# A nanobody against aspartate 1-decarboxylase

The target was bacterial aspartate 1-decarboxylase.

Target sequence: MFRTMLGGKIHRATVTEADLNYVGSITVDQDLLDAAGIYPNEKVAIVNNNNGERFETYTIAGKRGSGVICLNGAAARLVQKGDIVIIMSYVQLSEPEIAAHEPKVVLVDGNNKIRDIISYEPPHTVL

Starting nanobody, numbered sequentially rather than by an antibody scheme: DVQLQASGGGSVQAGGSLRLSCVASQNILRISVMGWYRQVPGSQRERVALISRSQAIIAGSVEGRFTISRDNAKNSIYLQMNNLKPEDSAVYYCRAVRRRFYWGQGTQVTVSS

Predicted starting complex, target first:
């Protein structure tokens, strides 16, 4: 039996650009994707904290260290520069894999630089 | 799986320096982020420093005193700890982030007055 589990999350990143003139996607600093365990071209769910929009798109790797979070194409109509978004990937895991699974939650600062990477742990575990 | 070997801990008087080393069992270019955490008994592990391919981050409590670096050829990261204080005494753990979180066994740092 397979379950869909949170794979990775980039938590409260700041949108740096919205580009209507490109294919529908989200361009993300590749250091953030790597830290979250998200591949380029992987499907992600996005929540915009400023307007409540929730949508899905795929990732494009942006320049490492740039802090880029750019919504492209039609997705650009769902955000404004400066909006705070949550970017999530989901993975399908077998029940044995779930026991050892540690989702990667990337915490960022206002410039989208990594502050920490944490996991959702059972309550008795400390990271 | 990534195995991490931390070393370089020990006892030092306040104002002294130590350099911690962490050697990874895999090519660290394949590891997205590595770093150092510390823990005193009865407390949660505290982030001390992180290093990615593009940036290094130092916790505010040790900024200006600690520096993190990486040596890709030796598959290692280092924590240079200067001007050590008694409150820096802790077990220091190296961590690697890849498919999972991988932790080293830790190395004790003891700073005496």
């Amino acid at each position: 039996m397979f379950r869909t589990m949170l794979g990775g999350k980039i938590h409260r990143a700041t949108v740096t650009e919205a580009d209507l003139n490109y294919v529908g996607s989200i361009t993300v600093d590749q250091d953030l994707l790597d830290a979250a365990g998200i591949y380029p071209n992987e499907k992600v769910a996005i929540v915009n904290n400023n307007n409540g929009e929730r949508f899905e798109t795929y990732t494009i790797a942006g320049k490492r260290g740039s802090g880029v979070i750019c919504l492209n194409g039609a997705a650009a109509r769902l955000v404004q520069k400066g909006d705070i978004v949550i970017i999530m990937s989901y993975v399908q895991l077998s029940e044995p894999e779930i026991a050892a699974h540690e989702p990667k939650v990337v915490l960022v600062d206002g410039n989208n630089k990594i502050r920490d990477i944490i996991s959702y742990e059972p309550p008795h575990t400390v990271l | 799986d990534v195995q991490l070997q931390a070393s370089g801990g020990g006892s030092v008087q306040a104002g002294g320096s130590l350099r911690l080393s962490c050697v990874a069992s895999q090519n660290i270019l394949r590891i997205s982020v590595m770093g150092w955490y510390r823990q005193v008994p009865g407390s949660q592990r505290e982030r001390v420093a992180l290093i990615s391919r593009s940036q290094a981050i130092i916790a505010g409590s040790v900024e200006g005193r600690f520096t993190i670096s990486r040596d890709n050829a030796k598959n290692s990261i280092y924590l240079q700890m200067n001007n050590l204080k008694p409150e820096d005494s802790a077990v220091y753990y190296c961590r690697a982030v890849r498919r999972r979180f991988y932790w080293g066994q830790g190395t004790q740092v003891t700073v005496s007055s």

All structures and mutational effects described here came from computation, and none was measured in the laboratory.

## Round 1: p.Ser54Ile and p.Arg95Asn

The binder's Ser54, in CDR2, hydrogen-bonded to target Asp31 and lay against target Arg64. Its Arg95, in CDR3, formed a salt bridge with target Asp116 and a hydrogen bond to the backbone of target Ile117.

Replacing both was predicted to be strongly deleterious, and no reliable binding pose emerged. Isoleucine lacks a hydroxyl and asparagine is short and uncharged, so either could have cost a polar anchor.

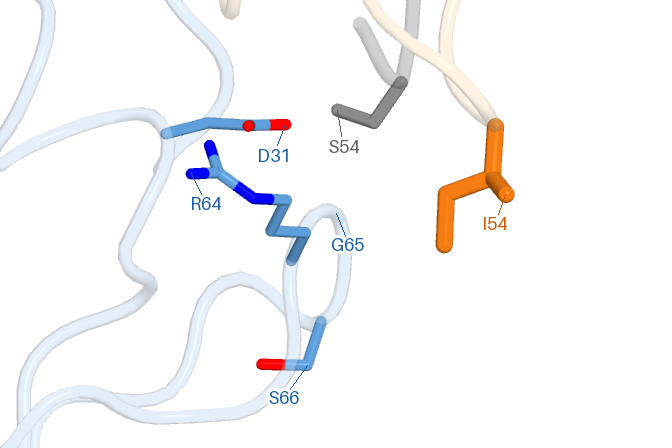
The site of p.Ser54Ile near target Asp31, Arg64, Gly65 and Ser66, with the old side chain in gray, the new one in orange and target residues in blue. Here and below, any dashes link polar atoms that lie close in one sampled model; the text counts only contacts that most of the models share.

## Round 2: p.Val33Ala

The binder's Val33, in CDR1, rested against target Ala35 and Ile117. With alanine there, predicted affinity was lower than for the starting design. The nanobody adopted a different pose, in which Ala33 only grazed target Ala99. Valine's two methyl groups probably helped seat the loop on a hydrophobic patch.

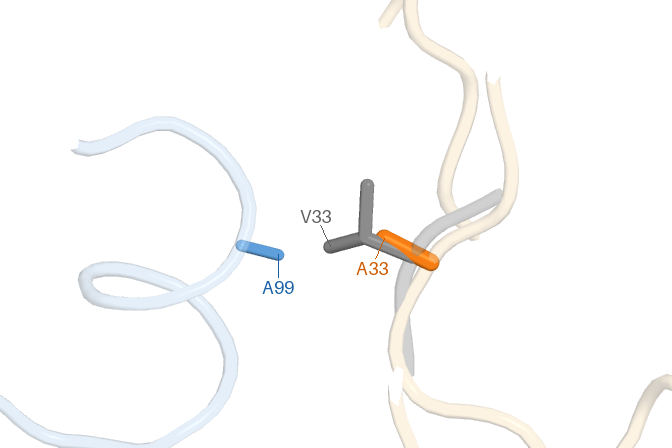
The p.Val33Ala site and target Ala99, with the old binder superimposed on the new pose.

## Round 3: p.Phe101Ile

In the binder's CDR3, Phe101 contacted target Glu102, Lys104, Ile117, Ile118 and Ser119, and its backbone hydrogen-bonded to that glutamate. The mutation was predicted to be deleterious, and the complex could not be modelled with confidence. Isoleucine is also hydrophobic, which suggested that the size or flat shape of the ring mattered.

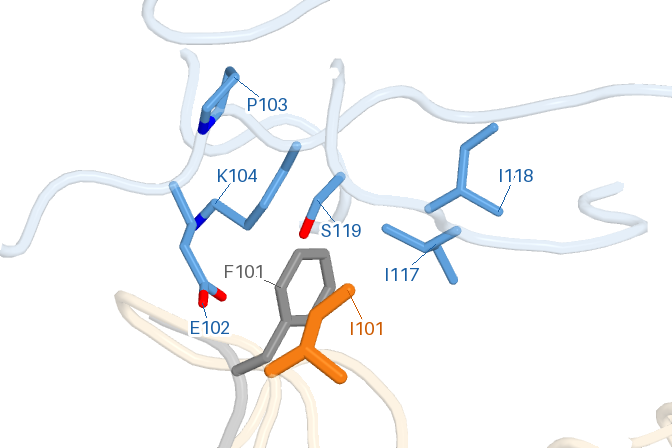
The p.Phe101Ile site among target Glu102, Lys104, Ile117, Ile118 and Ser119.

## Round 4: p.Ser32Gly and p.Val97Thr

The binder's Ser32, in CDR1, lay against target Asp34 and hydrogen-bonded to its backbone, while Val97, in CDR3, touched target Lys104 and Ile117. The pair was predicted to be neutral and was not kept.

Threonine, close to valine in shape, preserved both contacts, whereas glycine scarcely reached target Asp34. The binder also lost the Arg95 salt bridge and the Phe101 backbone hydrogen bond, so the contacts did not explain the unchanged result.

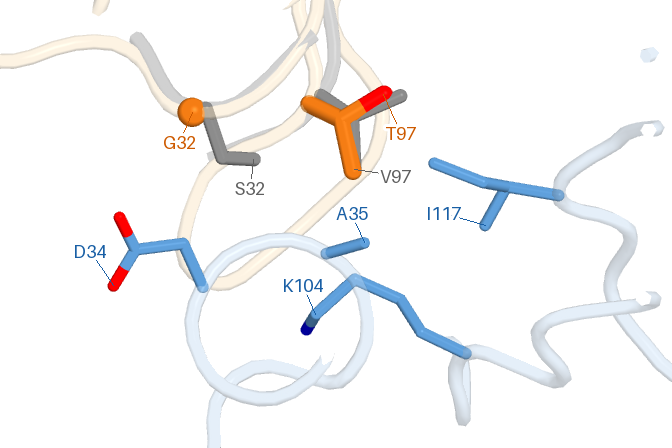
The p.Val97Thr and p.Ser32Gly sites with target Asp34, Ala35, Lys104 and Ile117.

## Round 5: p.Arg100His

The binder's Arg100, in CDR3, made a salt bridge with target Glu102 and a hydrogen bond to the backbone of target Ala100. Histidine gave a higher predicted affinity, and this variant became the best design so far.

His100 hydrogen-bonded to target Glu102 and settled against target Ala100. A compact ring may have suited this spot by keeping a polar partner for the glutamate with less flexibility to lose on binding.

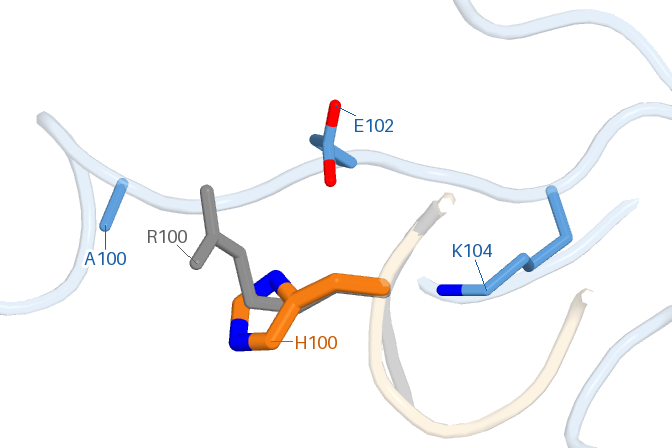
The p.Arg100His site beside target Ala100, Glu102 and Lys104.

## Round 6: p.Gln55Arg and p.Arg95Asp

The binder's Gln55, in CDR2, leaned on target Lys113, and Arg95 still paired with target Asp116. Predicted affinity was far lower than for the His100 design, with no dependable pose.

Each mutation risked bringing like charges together: Arg55 near the target's lysine and Asp95 near its aspartate. Repulsion was a plausible cause, though neither change was tested alone.

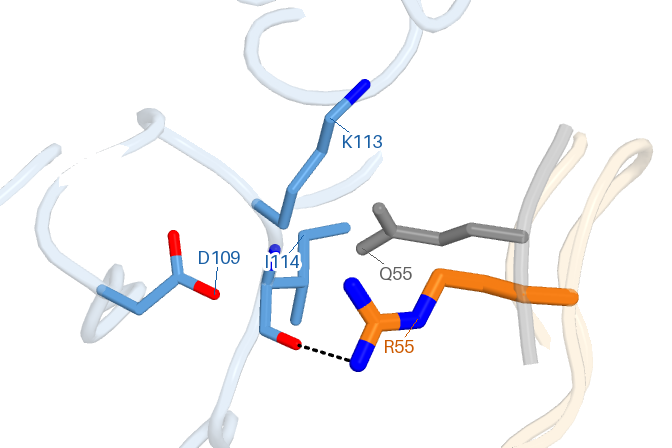
The p.Gln55Arg site near target Asp109, Lys113 and Ile114.

## Round 7: p.Val33Gln and p.Phe101Tyr

In the best design so far, the binder's Val33 and Phe101 both touched target Ile117, with the ring also contacting several neighbouring residues. This combination was predicted to be severely deleterious and yielded no trustworthy pose. Both mutations added polar groups around a hydrophobic contact, which may have been costly, but tyrosine's own effect remained unknown.

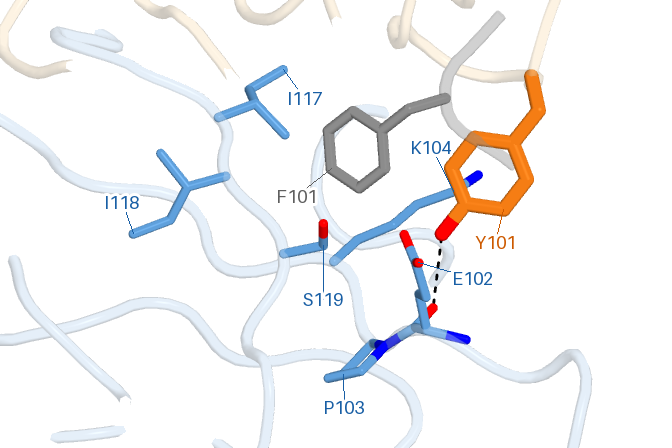
The p.Phe101Tyr site with target Glu102, Lys104, Ile117, Ile118 and Ser119.

## Round 8: p.Ile57Lys and p.Phe101Leu

The binder's Ile57, in CDR2, only brushed target Ile114, whereas Phe101 made its broad contact with the target. Together the mutations gave a lower predicted affinity.

Lys57 made glancing contacts with target Asp109, Ile114 and Arg115. Leu101 kept the backbone hydrogen bond and touched target Ile118 and Ser119, but no longer packed against target Glu102, Lys104 or Ile117. The binder's Val97 also left target Lys104, and His100 lost its bond to target Glu102. Leucine probably covered too little of the ring's footprint, although the lysine may have contributed.

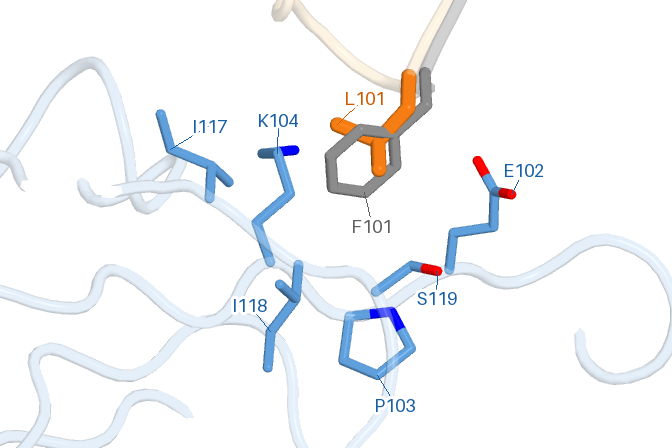
The p.Phe101Leu site with target Glu102, Lys104, Ile117, Ile118 and Ser119.

## Round 9: p.Ser32Tyr and p.Phe101Gln

The binder's Ser32 now simply rested on target Asp34, and Phe101 retained its contacts around target Ile117. Predicted affinity was much lower for the double mutant, whose placement on the target was uncertain. Flexible, polar glutamine was probably a poor substitute for the ring, and bulky tyrosine may also have crowded CDR1.

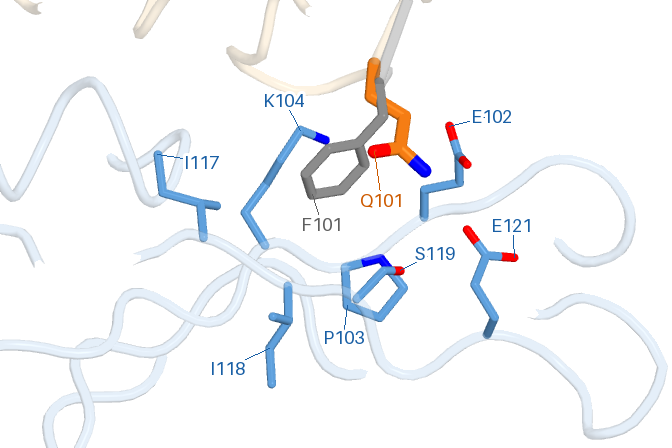
The p.Phe101Gln variant superimposed on the earlier design's pose, near target Glu102, Lys104, Ile117 and Ser119.

## Round 10: p.Gln55Met

This round changed only the binder's Gln55, the neighbour of target Lys113. Methionine was predicted to be deleterious.

Met55 lay against target Ile114 instead, and the binder's Ile57 gained contact with target Arg115. However, Ser52 and the Ser54 backbone lost their hydrogen bonds to target Asp31, as did His100 to target Glu102. The new hydrophobic contact may have drawn CDR2 away from its polar partner.

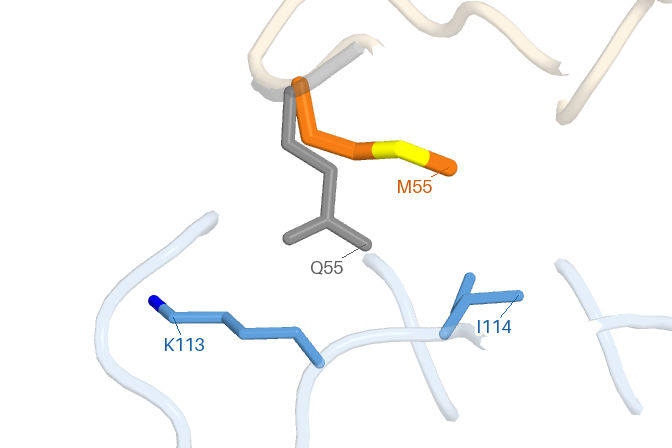
The p.Gln55Met site beside target Lys113 and Ile114.

## Round 11: p.Ser52Gly and p.Arg53Thr

In the binder's CDR2, Ser52 hydrogen-bonded to target Asp31, and Arg53 lay against target Arg64 despite their like charges. Changing both resulted in lower predicted affinity.

Thr53 kept the contact without the charge, but Gly52 had no lasting partner. The binder's Ser54 backbone also released target Asp31, and His100 lost its bond to target Glu102. These losses apparently outweighed any relief from repulsion.

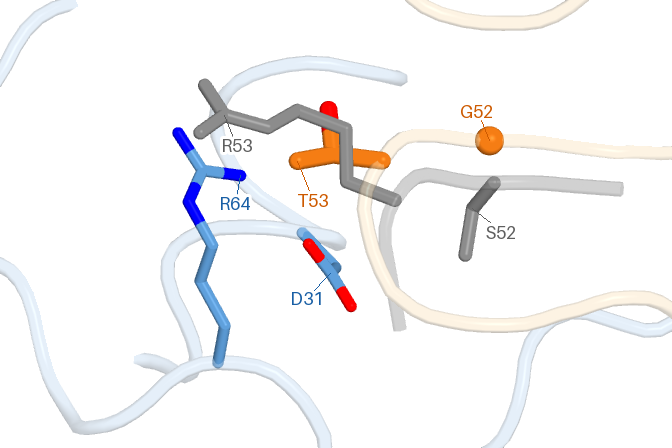
The p.Arg53Thr and p.Ser52Gly sites with target Asp31 and Arg64.

## Round 12: p.Ala56Thr and p.Ile57Asn

These CDR2 positions offered little contact: the binder's Ala56 had no consistent partner, and Ile57 just grazed target Ile114. The pair was predicted to be beneficial and joined His100 in the best design so far.

Thr56 still made no stable contact, but Asn57 lay against target Arg115, and the binder's Gln55 gained a hydrogen bond to the backbone of target Ile114. The loop may have fitted this edge of the site better, though the gain could not be assigned to either mutation.

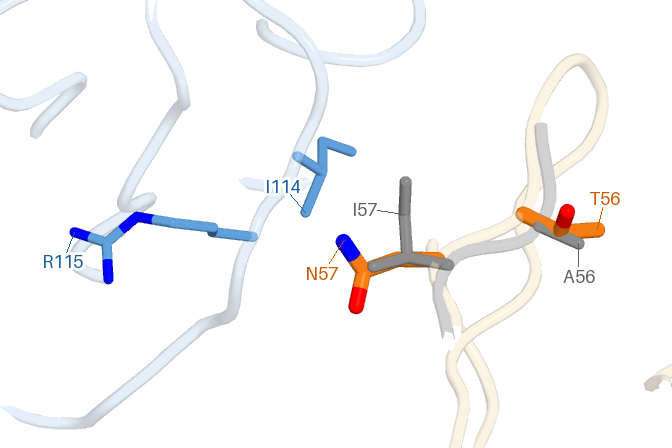
The p.Ile57Asn and p.Ala56Thr sites near target Ile114 and Arg115.

## Round 13: p.Asn57Glu and p.Arg95Gln

The binder's Asn57 touched target Arg115, while Arg95 bonded to target Asp116 and the Ile117 backbone. Relative to the round 12 design, the effect was predicted to be strongly deleterious, and no convincing pose was found.

Glutamate might have paired with the target's arginine, but glutamine could not form a salt bridge with its aspartate. As in rounds 1 and 6, loss of Arg95 was a likely cause, though again not an isolated one.

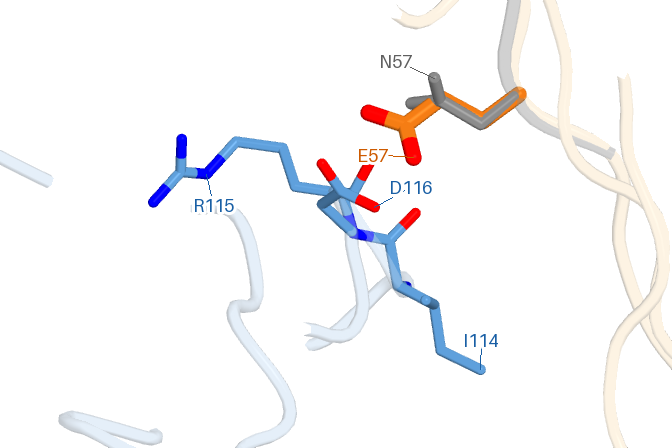
The p.Asn57Glu variant superimposed on the earlier design's pose, beside target Ile114, Arg115 and Asp116.

## Round 14: p.Val33Pro and p.Ser54Glu

The binder's Val33 rested on target Ile117. Ser54 touched target Arg64 and hydrogen-bonded to target Asp31 and, in this design, the Gly65 backbone. The double mutant had a far lower predicted affinity and no reliable pose.

Glutamate would have put a larger, negative side chain beside the target's aspartate, and proline could have distorted CDR1. Either might have been enough.

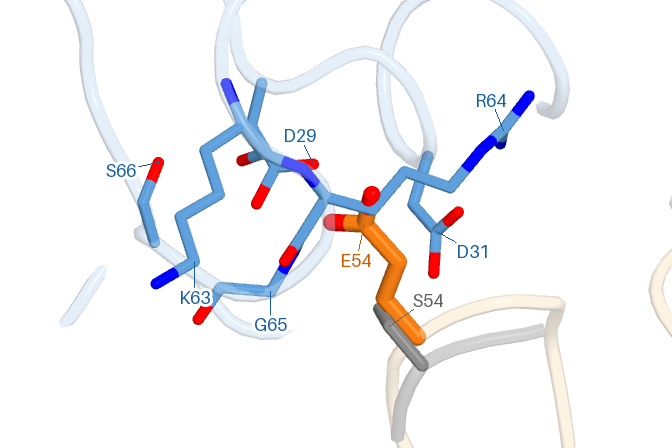
The p.Ser54Glu variant superimposed on the earlier design's pose, near target Asp29, Asp31, Arg64 and Gly65.

## Round 15: p.Arg99Tyr

The binder's Arg99, in CDR3, used its backbone to hydrogen-bond to target Lys104. Tyrosine was predicted to be neutral and was not carried forward. The bond persisted, although the binder's His100 lost its packing against target Ala100. A contact made through the backbone probably left the choice of side chain fairly free.

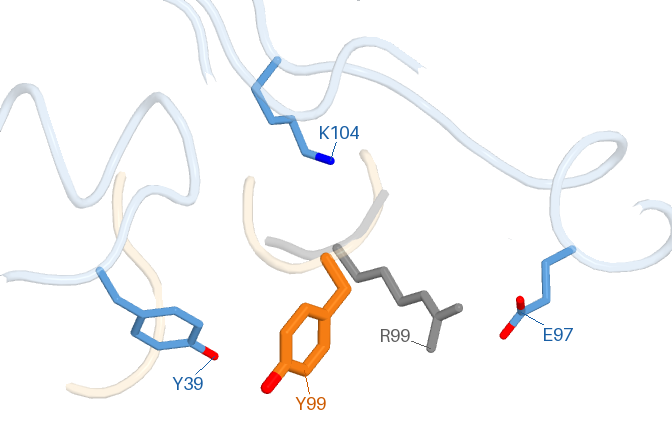
The p.Arg99Tyr site with target Tyr39, Glu97 and Lys104.

## Round 16: p.Gln55Ile

The binder's Gln55 touched target Lys113 and hydrogen-bonded to the backbone of target Ile114. Predicted affinity was lower with isoleucine.

Ile55 made only a packing contact with target Ile114, and the binder's Ser54 backbone lost its bond to target Asp31. Methionine had behaved similarly, suggesting that a hydrophobic residue here disturbed the loop's hydrogen bonding.

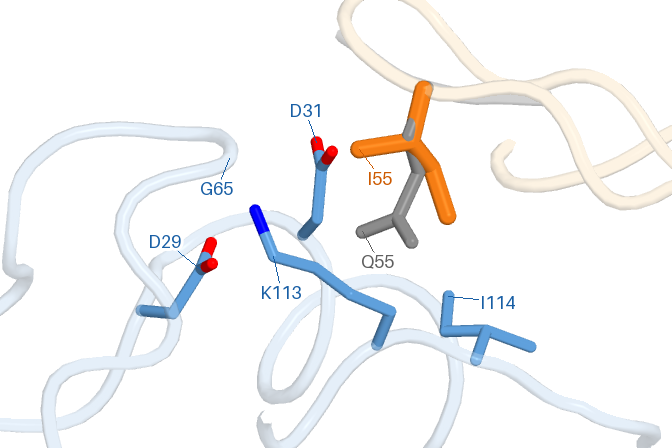
The p.Gln55Ile site among target Asp31, Gly65, Lys113 and Ile114.

## Round 17: p.Ser32Pro and p.Gln55Asn

The binder's Ser32 lay against target Asp34, and Gln55 contacted target Lys113 and Ile114. The combination was predicted to be beneficial and replaced the round 12 variant as the best design so far.

Pro32 kept the contact with target Asp34, while Asn55 only skimmed target Asp31, Gly65 and Lys113. The binder's Ser54 lost its bond to target Gly65, and His100 lost its packing and hydrogen bond with target Ala100. The contacts therefore did not explain the gain. Proline may have stiffened CDR1, or asparagine may have suited the CDR2 turn, but neither was tested alone.

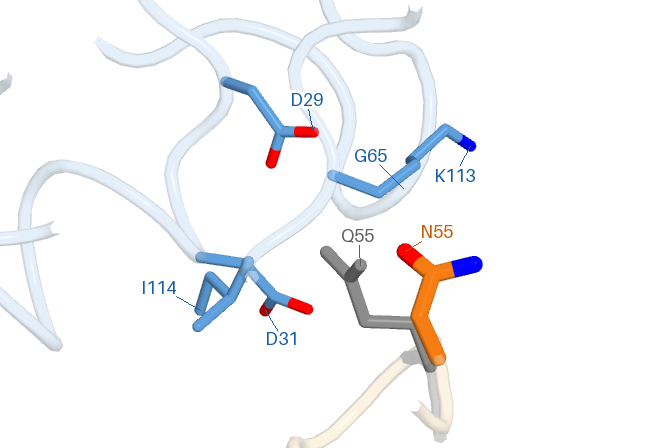
The p.Gln55Asn site among target Asp31, Gly65, Lys113 and Ile114.

## The resulting design

The best design overall carried p.Ser32Pro, p.Gln55Asn, p.Ala56Thr, p.Ile57Asn and p.Arg100His. Its predicted affinity was far higher than that of the starting nanobody, and its interface was modelled with confidence.

Final sequence: DVQLQASGGGSVQAGGSLRLSCVASQNILRIPVMGWYRQVPGSQRERVALISRSNTNIAGSVEGRFTISRDNAKNSIYLQMNNLKPEDSAVYYCRAVRRHFYWGQGTQVTVSS

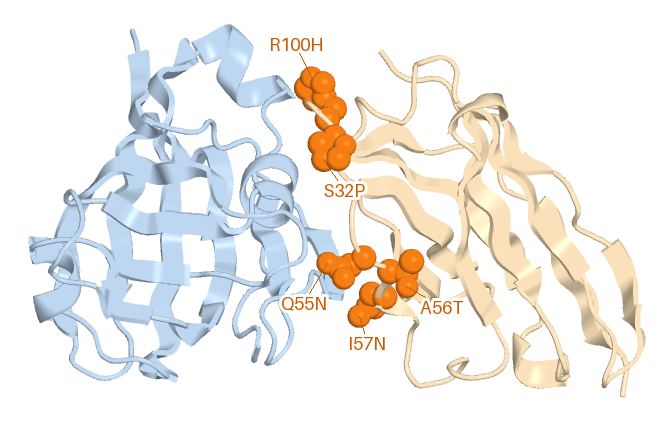
The whole final complex, with the target in pale blue, the binder in pale orange and side chains that differ from the start as orange spheres.

## What the target wants from a binder

The predictions favored a binder anchored on the target's strand from Arg115 to Ile118. Binder Arg95 supplied a long, positive partner for target Asp116, supported by framework Tyr37 and Arg47, which were never varied. Phenylalanine at 101 and valine at 33 covered target Ile117, as did a small branched residue at 97, where threonine appeared tolerable.

In CDR2, the predictions favored small hydroxyl side chains at binder positions 52 and 54, facing target Asp31, and a polar amide at 55. Histidine was preferred to arginine at 100, beside target Glu102, while position 99 worked through its backbone. Pro32 with Asn55, and Thr56 with Asn57, were supported only as pairs.

The models argued against shrinking binder Val33, exchanging Phe101 for an aliphatic residue, or making position 55 hydrophobic. Replacing Arg95, Ser52 or Ser54 also looked risky, although each such change was tested only alongside another mutation.